The target is a helix-turn-helix transcriptional regulator from Actinomycetes, possibly just one domain of it.

Target sequence: MDESSPTKRGAHFTTPSLGELFREARRSAGLSAQSVAEASGLSIDTVRSIESGRTVSPAFTTVARLASVLEMSLDRMSEAAQVDERDS

Starting nanobody binder, numbered sequentially along the chain: QVQLVESGGGLVQPGGSLRLSCAASGSIDFIYTMGWYRQAPGEQRESVASMNPVGSTKYADSVKGRFTISRDNAKNTVALQMNSLKPEDTAVYYCHADIETPSGDGDYWGQGTQVTVSS

The predicted pose of the binder on its target:
């Protein structure tokens, strides 16, 4: 149990996956899945598949379109993409 | 319109088990994450376990190996199997779901079910 170890146990919250990041960004913006799909040129099923985690590694152009519509941070997206690769 | 109904709480001895269940009903277009939070008296509500629609799970460190979340997408239900219960697991447990509805997206919560672990 030794509590004193300076390990990675200090990470209290996990880094969100890419889908979770998109989901939270869309919800925070108050935008419907339909409106984001239309603005990004994607189908609503594509938006849902990315946000739900069914599409783990979407194409870069798909990510770029969603990120542009949702005004998302590149640093956060890069960090989240690494989480998805690690868990697969 | 959207309602989450929980069941399965109660009083149990240390080392015992309980199974919580929750069903979402109403005008639902899509359910993203479903999960469980808990809140003990005087503490903030904390995430316990969650599962996305494709079965990817997250657990609080304090419950890993003891709690198992499961989900039935066809029935819009989520369950939490709680084994090896400890007094520190005593809390009100809330079902949570991240739901897309025709009127917009939102967080939905059950009314809570008490879990008490005491000798």
């Amino acid at each position: 149990m030794d509590e004193s170890s300076p390990t990675k146990r200090g990470a209290h919250f996990t880094t969100p996956s890419l889908g979770e990041l998109f989901r939270e960004a869309r919800r925070s913006a108050g935008l419907s899945a339909q409106s984001v799909a239309e603005a990004s040129g994607l189908s609503i099923d594509t938006v849902r598949s990315i946000e739900s985690g069914r599409t783990v590694s979407p194409a870069f152009t798909t990510v770029a379109r969603l990120a542009s519509v949702l005004e998302m941070s590149l640093d956060r997206m890069s960090e989240a993409a690494q989480v998805d690769e690690r868990d697969s | 319109q959207v309602q989450l109904v929980e069941s399965g709480g109660g009083l149990v001895q240390p080392g015992g088990s309980l199974r919580l269940s929750c069903a979402a009903s109403g005008s639902i277009d899509f359910i993203y994450t479903m999960g469980w939070y808990r809140q003990a008296p005087g503490e903030q509500r904390e995430s316990v376990a969650s599962m996305n629609p494709v079965g990817s799970t997250k657990y609080a460190d304090s419950v890993k190996g003891r709690f198992t979340i499961s989900r039935d997408n066809a029935k819009n239900t989520v369950a939490l199997q709680m084994n090896s219960l400890k007094p520190e697991d005593t809390a009100v447990y809330y079902c949570h779901a991240d739901i897309e509805t025709p009127s917009g997206d939102g967080d939905y919560w059950g009314q809570g079910t008490q879990v008490t672990v005491s000798s």

All structures and binding outcomes here are computational predictions, and none comes from an experiment.

Q: The binder's Y32, in CDR1, lies against the target's R23, R48, E51 and S52 and hydrogen bonds to R26 and E51. What does Y32->T do?

A: The design ranks worse than the parent sequence, here the starting nanobody, and is dropped. Its placement on the target is uncertain, but threonine is probably too short to replace the ring and its far-reaching hydroxyl.

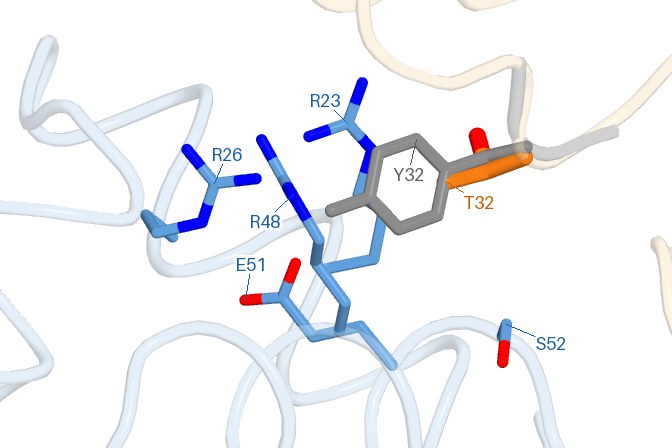
Y32->T overlaid on the parent's pose near target R23, R26, R48, E51 and S52, with the old side chain gray, the new one orange and target residues blue. In every panel, a dashed line is a polar contact in that particular model; only those that persist from model to model count as bonds in the text.

Q: Also in CDR1, D29 only grazes the target's R48. How does D29->F fare?

A: It scores far below the parent sequence and yields no reliable binding geometry. Losing a negative charge near an arginine may matter, though so faint a contact hardly explains so large a drop.

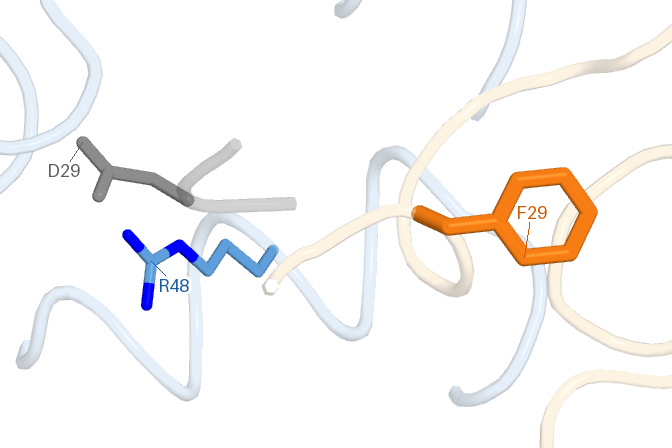
D29->F overlaid on the parent's pose, beside target R48.

Q: D107, in CDR3, forms a salt bridge with the target's R27. What happens with D107->N?

A: Binding is predicted to be worse, so D107 stays. The complex cannot be modelled with confidence. Asparagine keeps roughly the shape of aspartate without the charge, which suggests that the charge is what counts here.

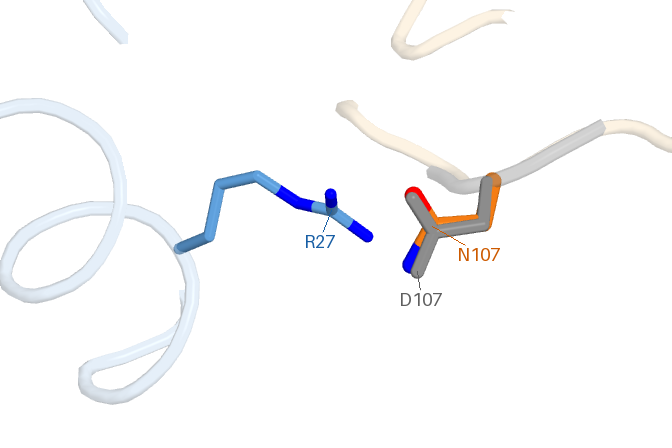
D107->N overlaid on the parent's pose, beside target R27.

Q: Next door, the binder's G106 makes slight contact with the same R27. What about G106->D?

A: The design ranks about level with the parent sequence and is not kept. D106 forms a salt bridge with R27, and the binder shifts on the target. R27 already has acidic partners in the parent sequence, so another may add little.

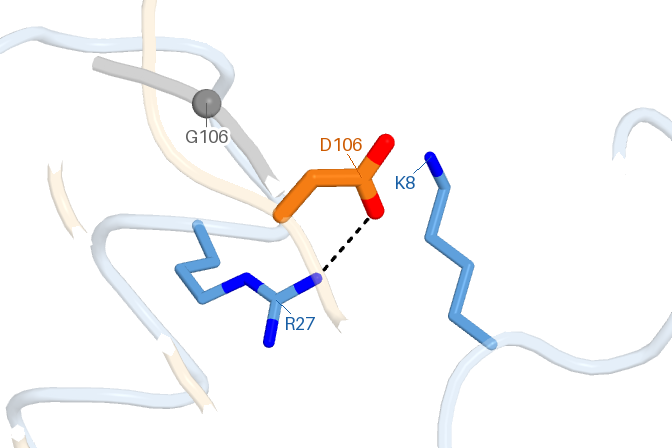
G106->D with target K8 and R27.

Q: In CDR2, P53 rests against the target's S52. How does P53->A compare?

A: This design scores below the parent sequence and is set aside. With no dependable pose to inspect, one can only infer that alanine offers too little packing surface or leaves the loop more flexible.

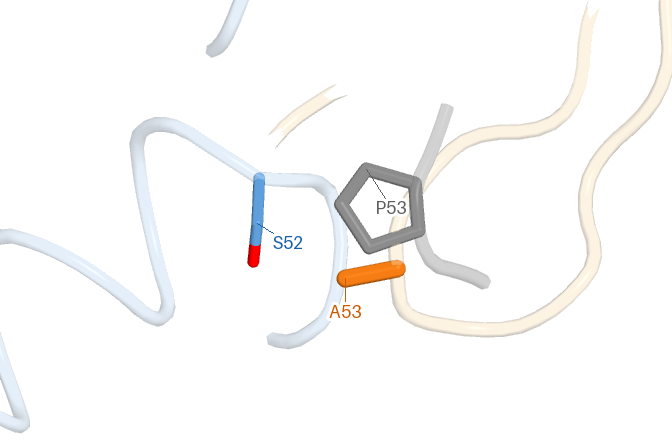
P53->A beside target S52.

Q: The binder's D29 still sits at the fringe of the target's R48. What comes of D29->W?

A: It ranks worse, and D29 is retained. The binder's position is again uncertain. Both aromatic replacements remove the acid, but the larger ring costs less, so bulk alone is an unlikely explanation.

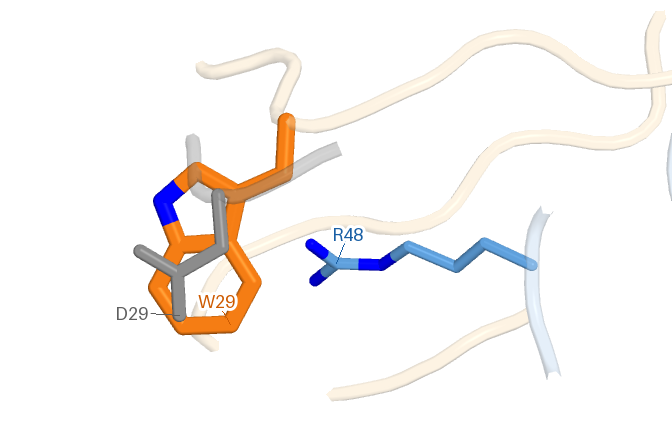
D29->W beside target R48.

Q: The binder's P53 contacts the target's S52, while its V54 lies against the target's G53 and R54. What if P53->Y and V54->G are made together?

A: The design is predicted to bind far better and becomes the parent sequence. Y53 packs against the target's S52 and R54, and the backbones of both new residues hydrogen bond to the backbone of S52. The binder's Y32 loses its hydrogen bond to the target's E51. Glycine may let the loop approach closely while the ring lies along the arginine, but this design cannot divide the credit between the mutations.

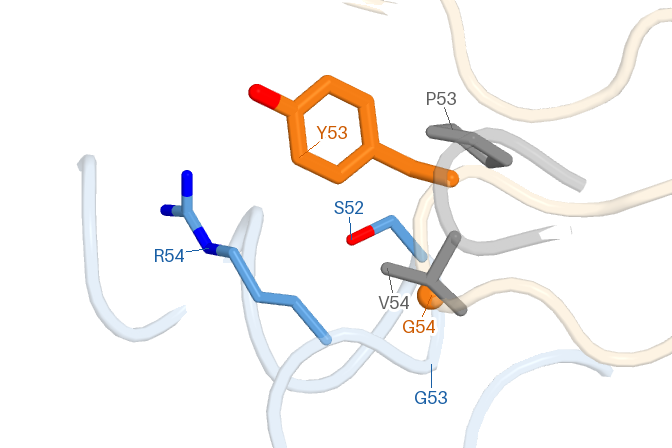
P53->Y and V54->G with target S52, G53 and R54.

Q: S56, further along CDR2, has no consistent contact with the target. Does S56->L change anything?

A: It scores above the parent sequence, and L56 is carried forward. The leucine just brushes the target's S17 and D87. Its longer, nonpolar side chain may cover a little surface at the edge of the site, although such light contacts do not clearly account for the gain.

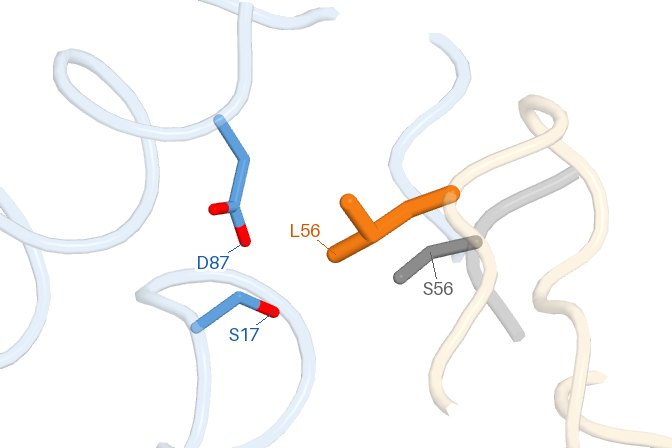
S56->L with target S17 and D87.

Q: D98, in CDR3, forms salt bridges with the target's R23 and R27 and also packs against R27. How does D98->Y do?

A: The design ranks far worse and is discarded. Tyrosine lies against both arginines but cannot pair with their charges. Elsewhere, the binder's Y32 and E100 lose their polar links to the target's R26, and its N52 loses a hydrogen bond to the target's S52 backbone. The ring seems both to forfeit the salt bridges and to disturb the surrounding fit.

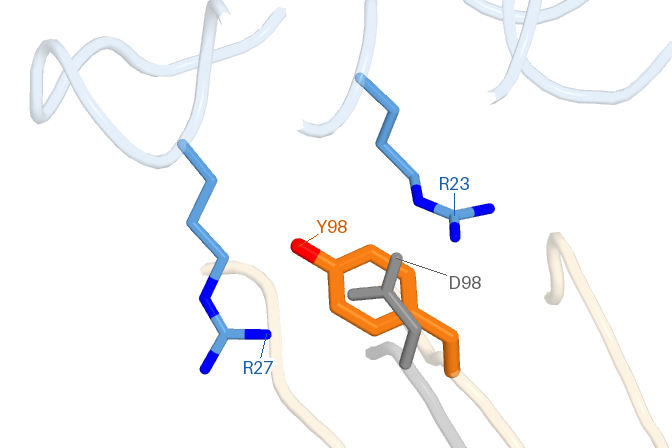
D98->Y with target R23 and R27.

Q: The ring of F30, in CDR1, sits against the target's R48 and S52. What is the effect of F30->I?

A: Predicted binding is essentially unchanged, and the parent sequence keeps F30. Isoleucine holds on to R48 but not S52. The binder's Y32 also stops packing against R48, while its D29 gains packing and a salt bridge there. These changes may roughly cancel.

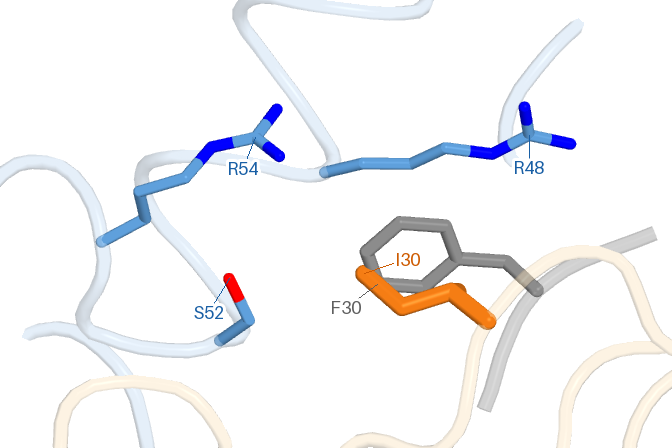
F30->I with target R48, S52 and R54.

Q: K58, in CDR2, packs against the target's F13 and forms a salt bridge with its E20. Where does K58->R land?

A: It ranks better, making this design the parent sequence. R58 keeps the salt bridge, packs against the target's T14 in place of F13, and hydrogen bonds to the backbone of T15. Arginine's broad guanidinium group probably helps by engaging the helix bearing E20 and the neighboring loop at once.

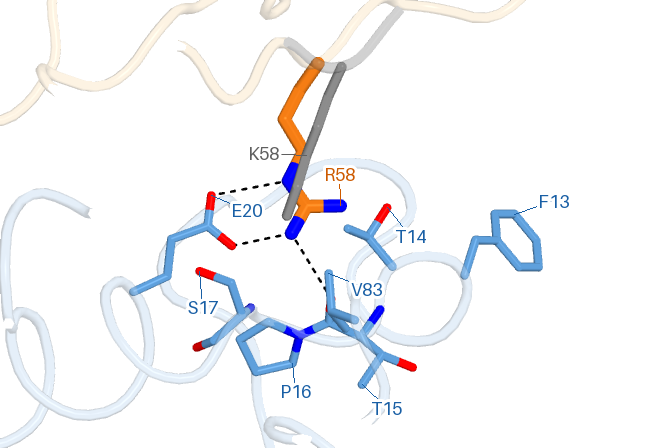
K58->R with target F13, T14, T15, P16, S17, E20 and V83.

Q: The binder's N52, in CDR2, touches the target's S52 and hydrogen bonds to its backbone. What follows from N52->T?

A: The design is predicted to bind better, and the mutation is kept. T52 packs against the target's E20 instead, and the binder's Y53 gives up its backbone bond to S52. Meanwhile, the backbone of the binder's G55 and both the backbone and side chain of its T57 form hydrogen bonds to D87, in the target's C-terminal tail. The gain may therefore be indirect, with threonine letting CDR2 settle against that tail.

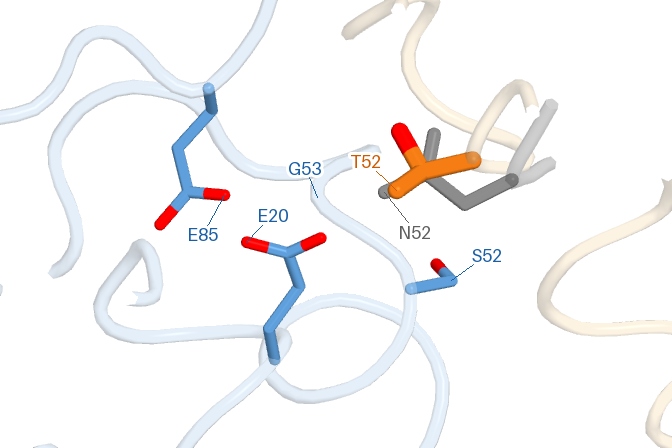
N52->T with target E20, S52, G53 and E85.

Q: The binder's T57 now packs against the target's D87 as well as hydrogen bonding to it. How does T57->Y fare?

A: It scores below the parent sequence, so T57 remains. Tyrosine only skims the target's R86, D87 and S88. The binder's G55 also lets go of D87, and its T52 trades the target's E20 for a hydrogen bond to the S52 backbone. A hydroxyl close to the backbone appears to suit D87 better than one at the end of a ring.

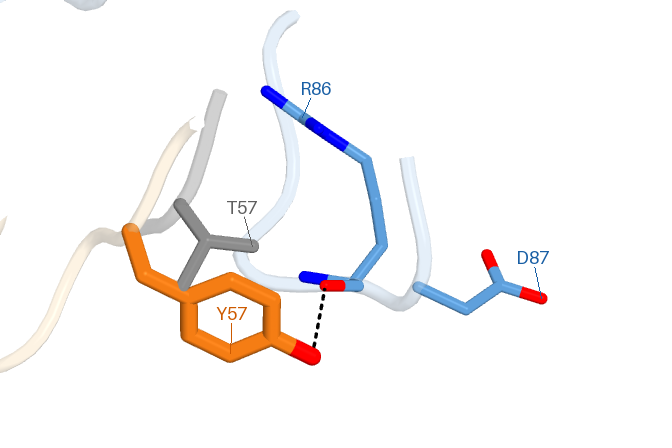
T57->Y with target R86 and D87.

Q: The binder's L56 now lightly touches the target's S17, E20 and the stretch from V83 to D87. What does L56->V do?

A: The design ranks far worse and is not adopted. Valine retains only a faint contact with E20. The backbones of the binder's G55 and T57 lose their bonds to D87, and T52 again leaves E20 for the target's S52. Like the original serine, valine is shorter than leucine, so reach may be what helps hold the tail in place.

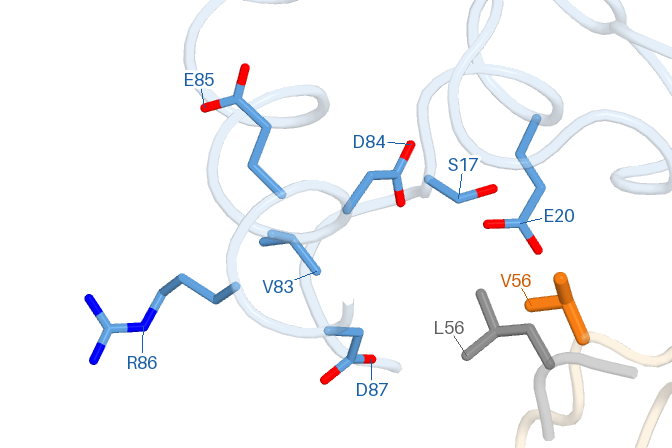
L56->V with target S17, E20 and V83 through D87.

Q: In the current parent sequence, Y32 packs against the target's R23, E51 and S52 and hydrogen bonds to R26. What about Y32->W?

A: Binding is predicted to be far worse, and tyrosine stays. Tryptophan presses against the target's R23, R26, A33, R48 and E51, but the hydrogen bond to R26 is gone. In CDR2, G55 and T57 lose their backbone bonds to the target's D87, and T52 moves off its E20. With threonine also ranking worse, this spot seems to favor tyrosine's particular size and hydroxyl.

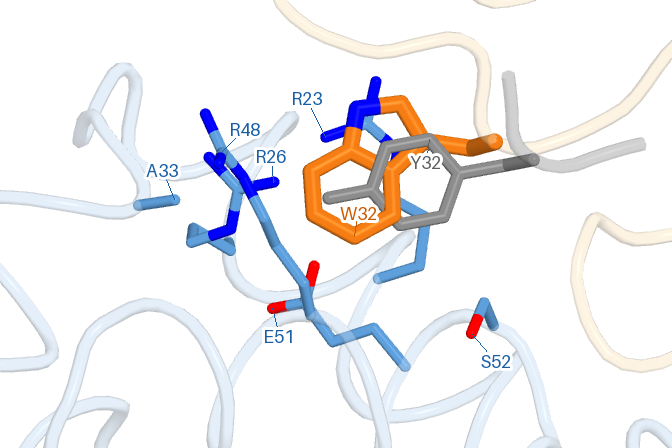
Y32->W with target R23, R26, A33, R48, E51 and S52.

Q: The binder's Y53 lies against the target's S52 and R54. What happens when Y53->P restores the original residue, with G54 still in place?

A: The design scores below the parent sequence, which keeps Y53. Proline contacts S52 but not R54, and the binder's T57 loses its backbone bond to the target's D87. New contacts from the binder's F30 to R54 and from its Y32 to E51 apparently do not compensate. This isolates a contribution from the tyrosine, at least in the present background.

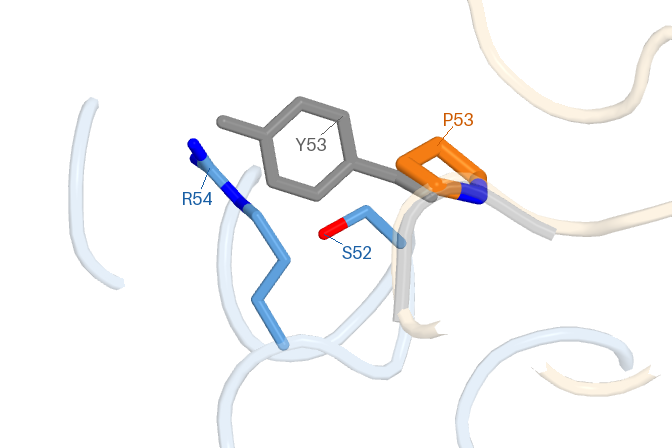
Y53->P with target S52 and R54.

Q: The binder's F30 contacts the target's R48 and S52, and its Y53 contacts S52 and R54. How do F30->W and Y53->Q perform as a pair?

A: Together they rank far worse, and neither is kept. W30 extends its packing to R54, while Q53 keeps the tyrosine's neighbors and adds a hydrogen bond to S52. However, the binder's G55 and T57 lose their hydrogen bonds to the target's D87. That loss may outweigh the local gains, though neither mutation can be singled out as the cause.

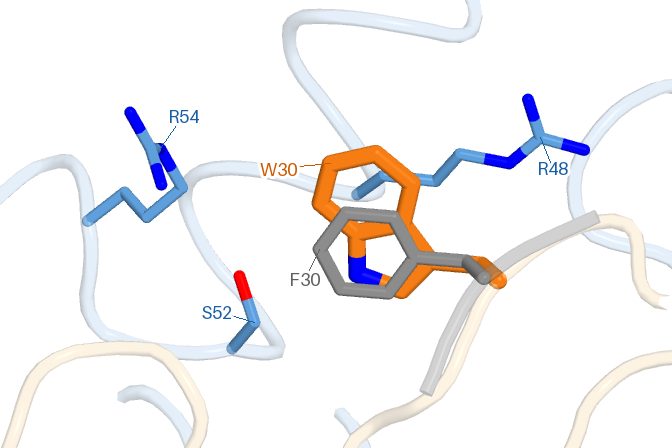
F30->W with target R48, S52 and R54.

Q: The backbone of the binder's G54 hydrogen bonds to the backbone of the target's S52. What is the result of G54->L?

A: It scores far below the parent sequence and is dropped. No trustworthy arrangement of the complex emerges. Leucine may crowd this close approach, or disfavor a backbone turn that glycine makes easily.

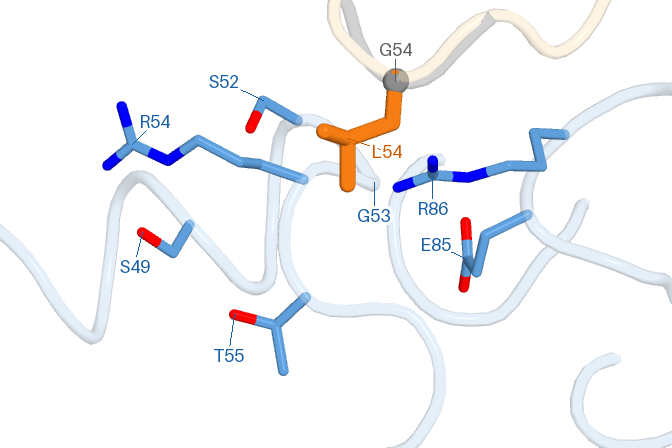
G54->L overlaid on the parent's pose, among target S49, S52, G53, R54, T55, E85 and R86.

The best design overall carries N52->T, P53->Y, V54->G, S56->L and K58->R, all in CDR2. It is predicted to bind far better than the starting nanobody, and its interface is modelled with confidence.

Final sequence: QVQLVESGGGLVQPGGSLRLSCAASGSIDFIYTMGWYRQAPGEQRESVASMTYGGLTRYADSVKGRFTISRDNAKNTVALQMNSLKPEDTAVYYCHADIETPSGDGDYWGQGTQVTVSS

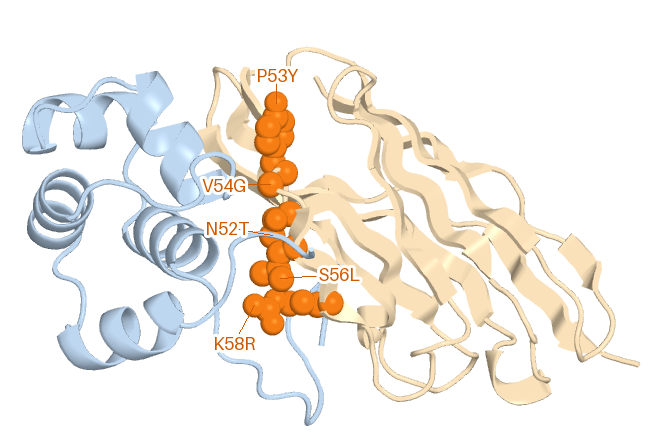
The whole final complex, with the target pale blue, the binder pale orange and the side chains that differ from the start shown as orange spheres.

Against the target's arginine-rich helices, the predictions favor acidic CDR3 side chains: D98 for R23 and R27, and D107 for R27. The binder's E100 pairs with R26 and R48, and its D105 with R23 and R26, though neither was varied. In CDR1, the predictions favor tyrosine at 32, for packing and a hydrogen bond to the target's R26, and a hydrophobic residue at 30, where phenylalanine and isoleucine serve about equally.

In CDR2, they favor tyrosine at 53 against the target's S52 and R54, with glycine at 54 for close backbone contact. Threonine at 52 and arginine at 58 meet the target's E20. Leucine at 56 and threonine at 57, alongside G55, appear to support the hold on the target's D87.

The predictions argue against neutralizing the binder's D98 or D107, placing an aromatic ring at 29 or 57, swapping Y32 for something much smaller or larger, shortening L56, or adding bulk at 54. An extra salt bridge or wider packing does not by itself improve predicted binding, and designs that loosen CDR2's hydrogen bonds to the target's tail consistently rank worse.